# Mutating a minibinder against a Streptomyces PqqD family protein

The target is a PqqD family protein from Streptomyces: MSDSAQLPAARVPRIPLNVRLRRHRGRHLAIGYEHALELSETAVFIWQRVDGRTDVATLAEAVSAEYGIGADEAAADVLELLQELAGHQLLVWEDQDGGAPA

The starting minibinder is: HSSSSYFFLLKYYSIFEALLQILKEADDGEDSISEEEYEKIKKEFEKAKAKGDKEAGKSIFRRAYDKYVLPPQ

Co-folded model of the target and the binder:
Amino acid sequence: MSDSAQLPAARVPRIPLNVRLRRHRGRHLAIGYEHALELSETAVFIWQRVDGRTDVATLAEAVSAEYGIGADEAAADVLELLQELAGHQLLVWEDQDGGAPA
Amino acid sequence: HSSSSYFFLLKYYSIFEALLQILKEADDGEDSISEEEYEKIKKEFEKAKAKGDKEAGKSIFRRAYDKYVLPPQ
Repeated sequence: MSDSAQLPAARVPRIPLNVRLRRHRGRHLAIGYEHALELSETAVFIWQRVDGRTDVATLAEAVSAEYGIGADEAAADVLELLQELAGHQLLVWEDQDGGAPA
Repeated sequence: HSSSSYFFLLKYYSIFEALLQILKEADDGEDSISEEEYEKIKKEFEKAKAKGDKEAGKSIFRRAYDKYVLPPQ
């Protein structure tokens, strides 16, 4: 009960097949059937690394290295972005379809 | 947490507003929509919205999305 629920950084995000990232006049729009969000360049950096095989901790390490911010701040920023995307059906978690937790 | 000043800036769009922005983006090498078809879609959506016909609005969105947004660039 406590392992994956207590360690959100171990969750693995994935972009659904019906979601697209499009450029519009130098802006980036993530769009699906239900919602659309404009992403900053920092958010695009994370988006491009979401491949269904890379957990939040590893994404945060990439952010920390690229932007020179501390690990705790990077993890919080990555989680905030991914949770917003998931709440708008622009991202799913590997364990979202049910079954036993990983 | 909805906006991080250093990390990501998100702006929420109505789904149809976002669709129209994507459809209006000019790119000569893409499956771009004609101005006539763009205006037709826009008018159909405005009519559905004026009638409160949510299902018609969803159908209009889905057809345009599947034709112009989902296919590879």

Every structure and binding effect described here is a computer prediction, not a measurement.

## Round 1

What happens if the binder mutates phenylalanine 8 to glycine and alanine 18 to glutamate?

The pair is predicted to be very harmful, so the starting sequence remains the working design. In a binder loop, Phe8 rests against target Ala43, Glu80 and Leu81; glycine offers only a backbone hydrogen bond to target Ser40. Binder Glu18 makes no lasting contact where alanine grazed a nonpolar patch. Both the lost ring and the added charge could be costly.

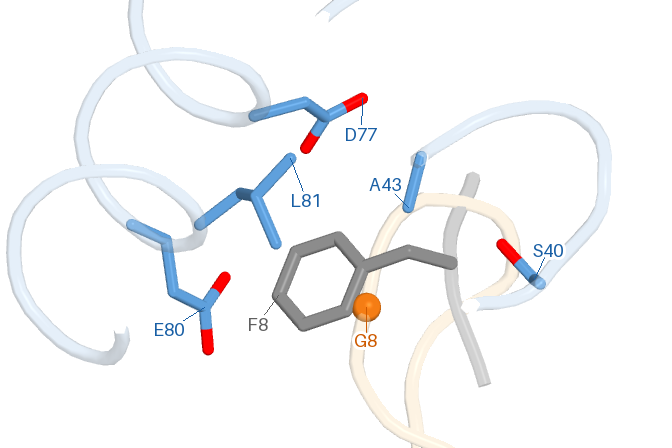
Phenylalanine 8 to glycine near target Ser40, Ala43 and Leu81, with the old side chain gray, the new orange and target residues blue. These views use one predicted model apiece and draw its polar contacts as dashes; some don't hold up in repeat predictions, and the text doesn't count them.

## Round 2

How does the binder fare with tyrosine 65 to serine and glutamine 73 to leucine?

These mutations are predicted to be severely harmful. Tyr65, on the binder's third helix, hydrogen-bonds to the backbone of target Asn18 and Ile31 and lies against Gly32 and Tyr33. Serine is probably too short to do the same, though binder Gln73, which touches target Arg22, changes too. No reliable binding arrangement emerges.

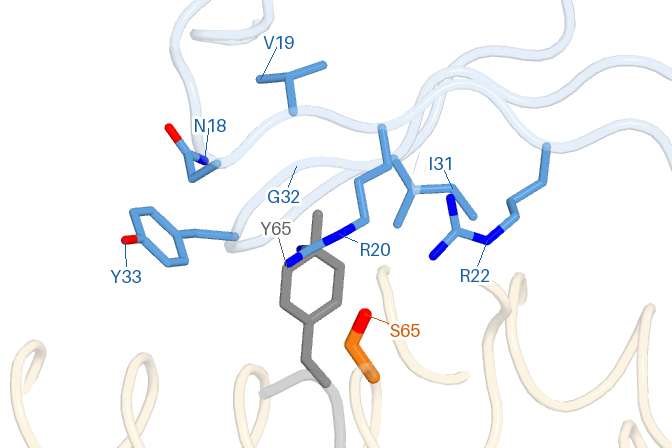
Tyrosine 65 to serine near target Asn18, Ile31 and Tyr33.

## Round 3

What about serine 2 to arginine, tyrosine 13 to leucine, alanine 26 to glutamate and tyrosine 65 to isoleucine?

Together they are predicted to be very harmful, leaving the binder's position uncertain. On the binder's strand, Tyr13 hydrogen-bonds to target Arg27 and Glu38. Both tyrosine replacements are hydrophobic but lack a ring and hydroxyl, suggesting that nonpolar bulk alone is insufficient at one or both sites.

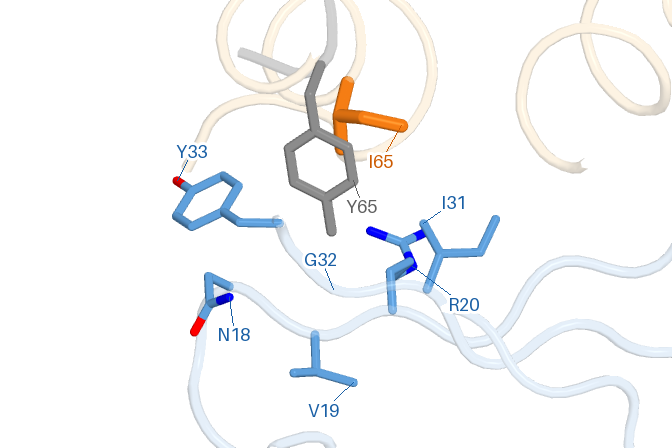
Tyrosine 65 to isoleucine beside target Asn18, Ile31 and Tyr33.

## Round 4

What follows from phenylalanine 7 to glutamate and lysine 11 to asparagine?

The predicted effect is strongly harmful. Binder Phe7 lies against target Thr42, Val63 and Asp77, while binder Lys11 pairs backbones with target Glu38. Neither replacement holds a contact, and the binder shifts. Repulsion between the new glutamate and target Asp77 may contribute.

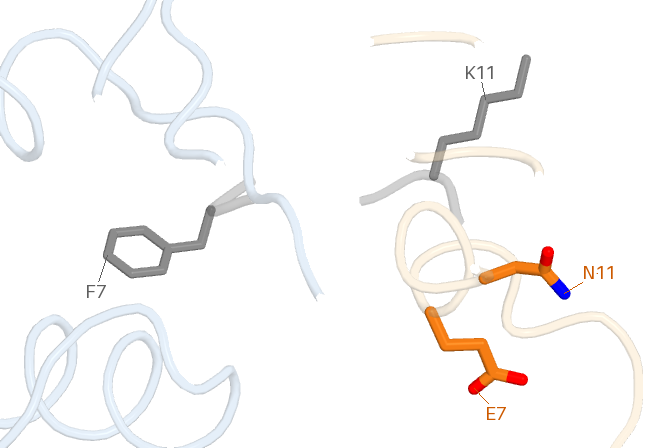
Phenylalanine 7 to glutamate and lysine 11 to asparagine, with the old binder overlaid on the new pose.

## Round 5

How do tyrosine 12 to lysine, isoleucine 22 to tryptophan, arginine 62 to serine and aspartate 66 to leucine combine?

This set is predicted to be harmful. Binder Lys12 still touches target Leu37 and His88 but loses tyrosine's hydrogen bond to Glu84. Binder Trp22 keeps isoleucine's neighbors, whereas Ser62 and Leu66 give up hydrogen bonds to target Tyr33. The lost polar interactions plausibly explain the decline.

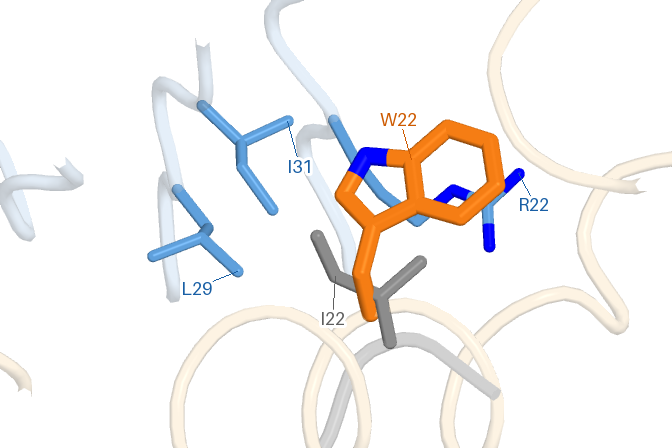
Isoleucine 22 to tryptophan beside target Arg22, Leu29 and Ile31.

## Round 6

What comes of phenylalanine 7 to leucine, phenylalanine 8 to leucine, phenylalanine 61 to methionine and aspartate 66 to phenylalanine?

The combination is predicted to be very harmful, and yields no dependable complex. The binder's loop loses rings that cover target Thr42, Ala43 and Leu81, while its third helix loses a ring and a hydrogen-bonding group that meet target Tyr33. Either region could be responsible.

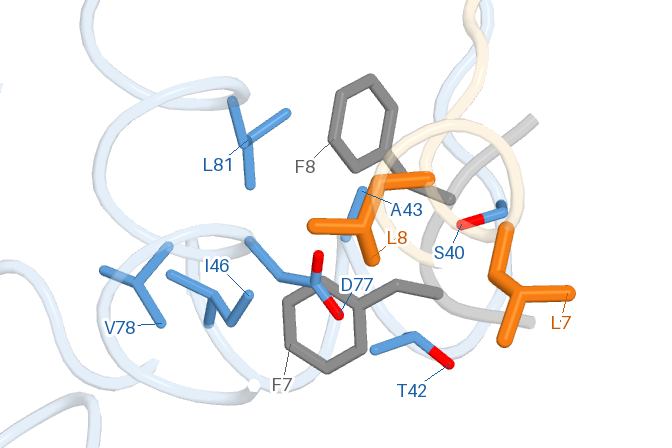
Phenylalanines 7 and 8 to leucine near target Thr42, Ala43 and Leu81.

## Round 7

What if phenylalanine 8 to leucine and phenylalanine 61 to methionine instead accompany tyrosine 13 to leucine and leucine 70 to tyrosine?

This too is predicted to be severely harmful. The mutations remove rings from the binder's loop, strand and third helix, and enlarge its Leu70, which sits against target Asn18 and Arg20. The new placement is too uncertain to show which matters most.

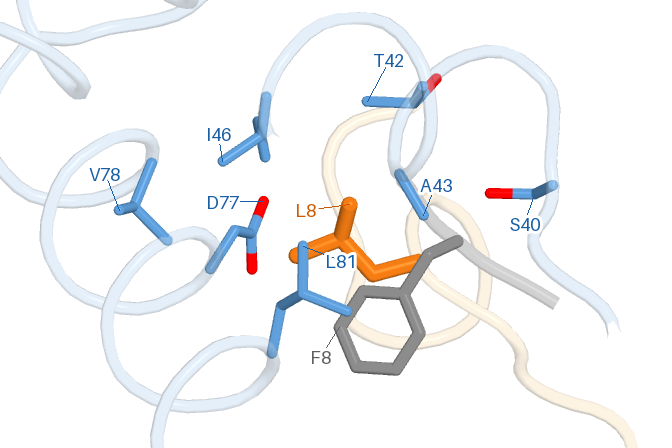
Phenylalanine 8 to leucine near target Ala43, Ile46 and Leu81.

## Round 8

What do leucine 9 to phenylalanine, isoleucine 22 to methionine, arginine 62 to lysine and valine 69 to isoleucine do?

Although conservative, they are predicted to be very harmful. Binder Met22 and Ile69 keep similar contacts, but Lys62 loses arginine's hydrogen bond to target Tyr33. Binder Phe9 finds no steady partner, and the binder shifts, breaking contacts with target Ser40, Thr42 and Ala43. The new ring may fit this loop poorly.

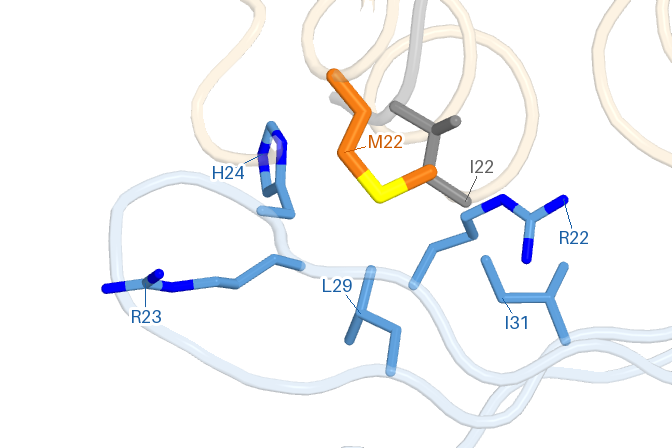
Isoleucine 22 to methionine beside target Arg22, His24 and Ile31.

## Round 9

How does the binder respond to leucine 9 to isoleucine and phenylalanine 61 to lysine?

The pair is predicted to be harmful. Where leucine only brushed the target, binder Ile9 settles against target Leu37, Leu81 and Glu84. Binder Lys61 trades ring packing on target Tyr33 for a salt bridge with Glu34, which may be a poor exchange, though other contacts also rearrange.

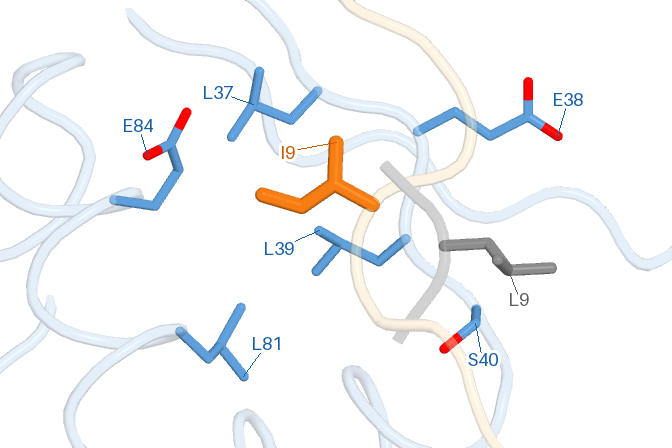
Leucine 9 to isoleucine near target Leu37, Leu81 and Glu84.

## Round 10

What about leucine 9 to valine and phenylalanine 61 to tyrosine?

These mutations are predicted to be helpful, and both enter the working design. Binder Val9 gains packing against target Leu37 and Glu84. Binder Tyr61 keeps a ring against target Tyr33 and adds a hydrogen bond to the Gly32 backbone. Comparison with round 9 suggests that keeping this ring matters, but neither mutation is tested alone.

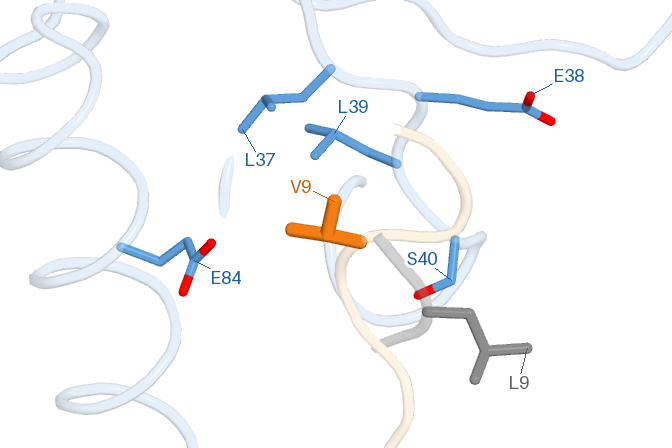
Leucine 9 to valine near target Leu37 and Glu84.

## Round 11

What results from leucine 10 to phenylalanine, glutamate 25 to aspartate, alanine 26 to glutamate and tyrosine 65 to alanine?

Against the updated working design, they are predicted to be very harmful. Binder Leu10 pairs backbones with target Glu38 and lies along Leu39 and Ser40, where a ring might crowd. Binder Ala65 also lacks tyrosine's ring and hydroxyl. No trustworthy structure emerges to separate these explanations.

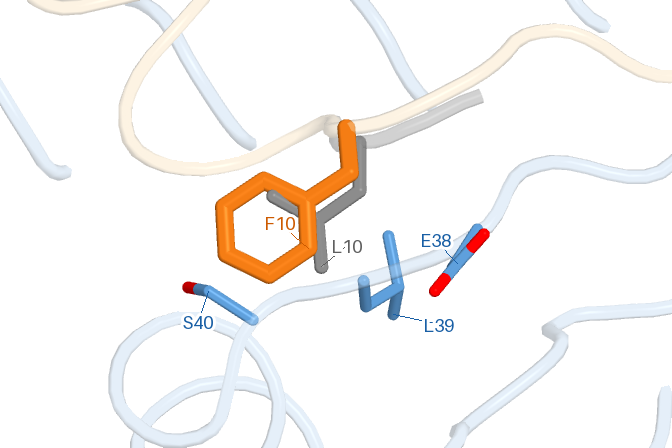
Leucine 10 to phenylalanine beside target Glu38, Leu39 and Ser40.

## Round 12

How do tyrosine 13 to proline, tyrosine 61 to arginine, arginine 62 to alanine and leucine 70 to aspartate fare?

Their predicted effect is severely harmful, with no convincing placement of the binder. Binder Tyr13 pairs backbones with target Ala36, and proline, lacking an amide hydrogen, probably disrupts that strand. The other mutations replace side chains that rest on target Tyr33 and Asn18.

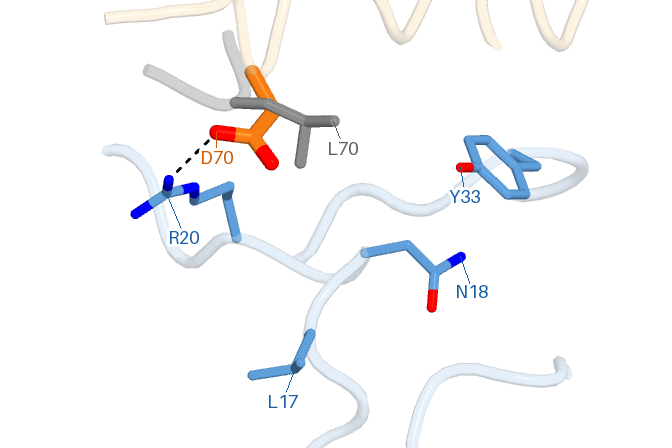
Leucine 70 to aspartate near target Asn18 and Arg20.

## Round 13

What happens with isoleucine 15 to leucine, glutamine 21 to arginine, isoleucine 22 to valine and valine 69 to methionine?

The set is predicted to be helpful, and all four join the working design. On the binder's first helix, Leu15 and Val22 keep their predecessors' contacts, while Arg21 reaches target His24. The longer, flexible binder Met69 extends its packing beyond target Arg20 to Arg22 and Ile31. Unmutated binder Asp27 gains hydrogen bonds to target Arg23 and His24, so the benefit may be distributed.

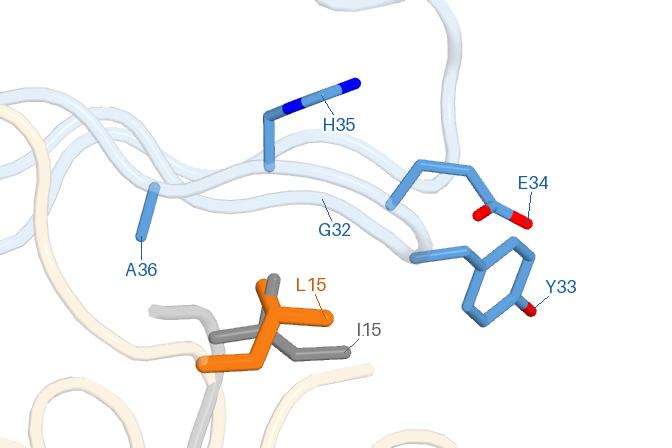
Isoleucine 15 to leucine beside target Glu34 and His35.

## Round 14

What follows from valine 9 to phenylalanine, arginine 21 to glutamine, valine 22 to isoleucine and tyrosine 61 to phenylalanine?

This round is predicted to be very harmful. Binder Phe9 loses valine's packing on target Leu37 and Glu84 and bonds to the Ser40 backbone in place of its neighbors. As in round 8, a ring here seems to unsettle the loop. The other mutations restore starting residues, with binder Phe61 losing the hydrogen bond to target Gly32.

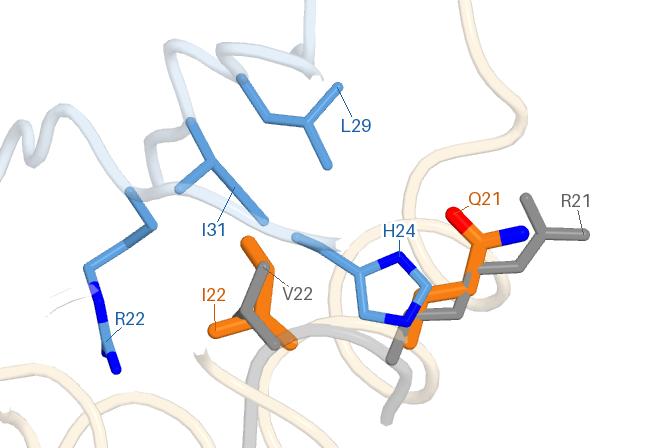
Valine 22 to isoleucine and arginine 21 to glutamine near target Arg22, His24 and Leu29.

## Round 15

What do phenylalanine 8 to leucine, arginine 62 to phenylalanine, tyrosine 65 to arginine and leucine 70 to isoleucine bring?

They are predicted to be strongly harmful, leaving the complex ill-defined. Binder Phe8 now nestles among target Thr42, Ala43, Ile46, Asp77 and Leu81, a space leucine may underfill. Replacing binder Arg62 and Tyr65 probably also disturbs the hydrogen bonds around target Tyr33.

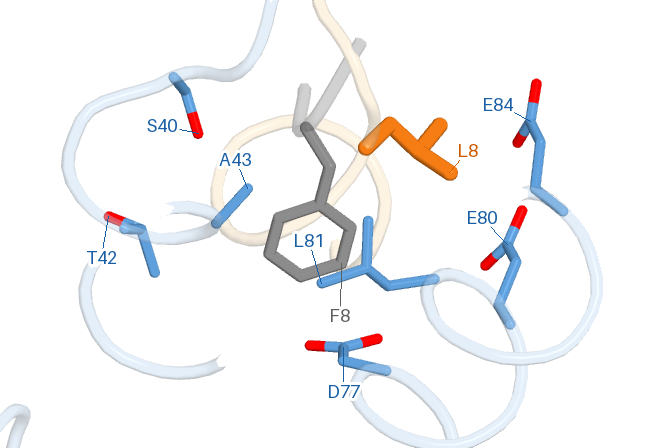
Phenylalanine 8 to leucine near target Thr42, Ala43 and Leu81.

## Round 16

How about valine 9 to histidine, lysine 11 to asparagine, glutamate 25 to serine and aspartate 27 to asparagine?

These are predicted to be very harmful, so the working design stands. Binder Glu25 and Asp27 form salt bridges with target Arg25 and Arg23 respectively, which neutral replacements cannot make. Binder His9 and Asn11 lose steady contact, and backbone bonds to target Glu38 and Ser40 disappear. Lost charge pairing and lost strand pairing may both contribute.

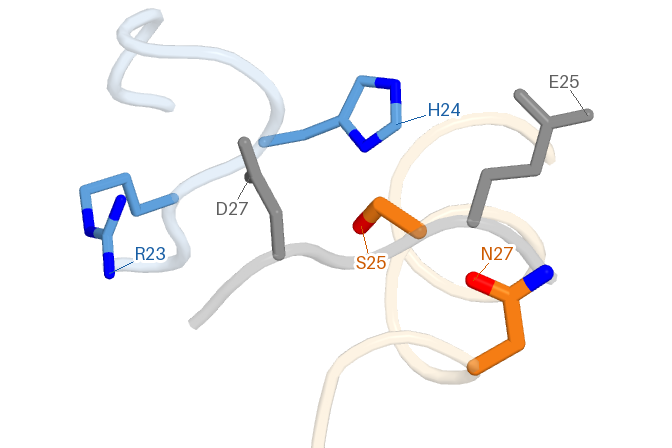
Aspartate 27 to asparagine and glutamate 25 to serine near target Arg23 and His24, with the old binder overlaid on the new pose.

## What the predictions favor

The best design carries the mutations from rounds 10 and 13 and is predicted to be far better than the start: HSSSSYFFVLKYYSLFEALLRVLKEADDGEDSISEEEYEKIKKEFEKAKAKGDKEAGKSIYRRAYDKYMLPPQ

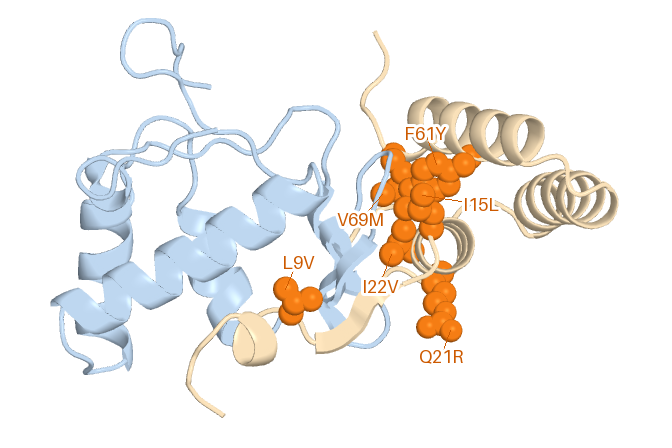
The final complex, with the target pale blue, the binder pale orange and side chains that differ from the start as orange spheres.

Because mutations always come in groups, preferences at single positions are inferences. The predictions favor a binder strand and adjoining loop whose backbone pairs with target Ala36, Glu38 and Ser40. Along that stretch of the binder, they favor phenylalanines at 7 and 8, compact valine at 9, and tyrosines at 12 and 13 that hydrogen-bond to target glutamates.

Around target Tyr33, they favor binder Tyr61 and Tyr65, which combine ring packing with bonds to the target backbone, supported by polar Arg62 and Asp66. Nonpolar binder Val22 and Met69 cover target Ile31, while acidic binder residues 25, 27 and 28 meet the target's arginines.

The predictions argue against combinations that shrink binder Phe8, replace Tyr13 or Tyr65, put a ring at position 9 or neutralize the acidic loop.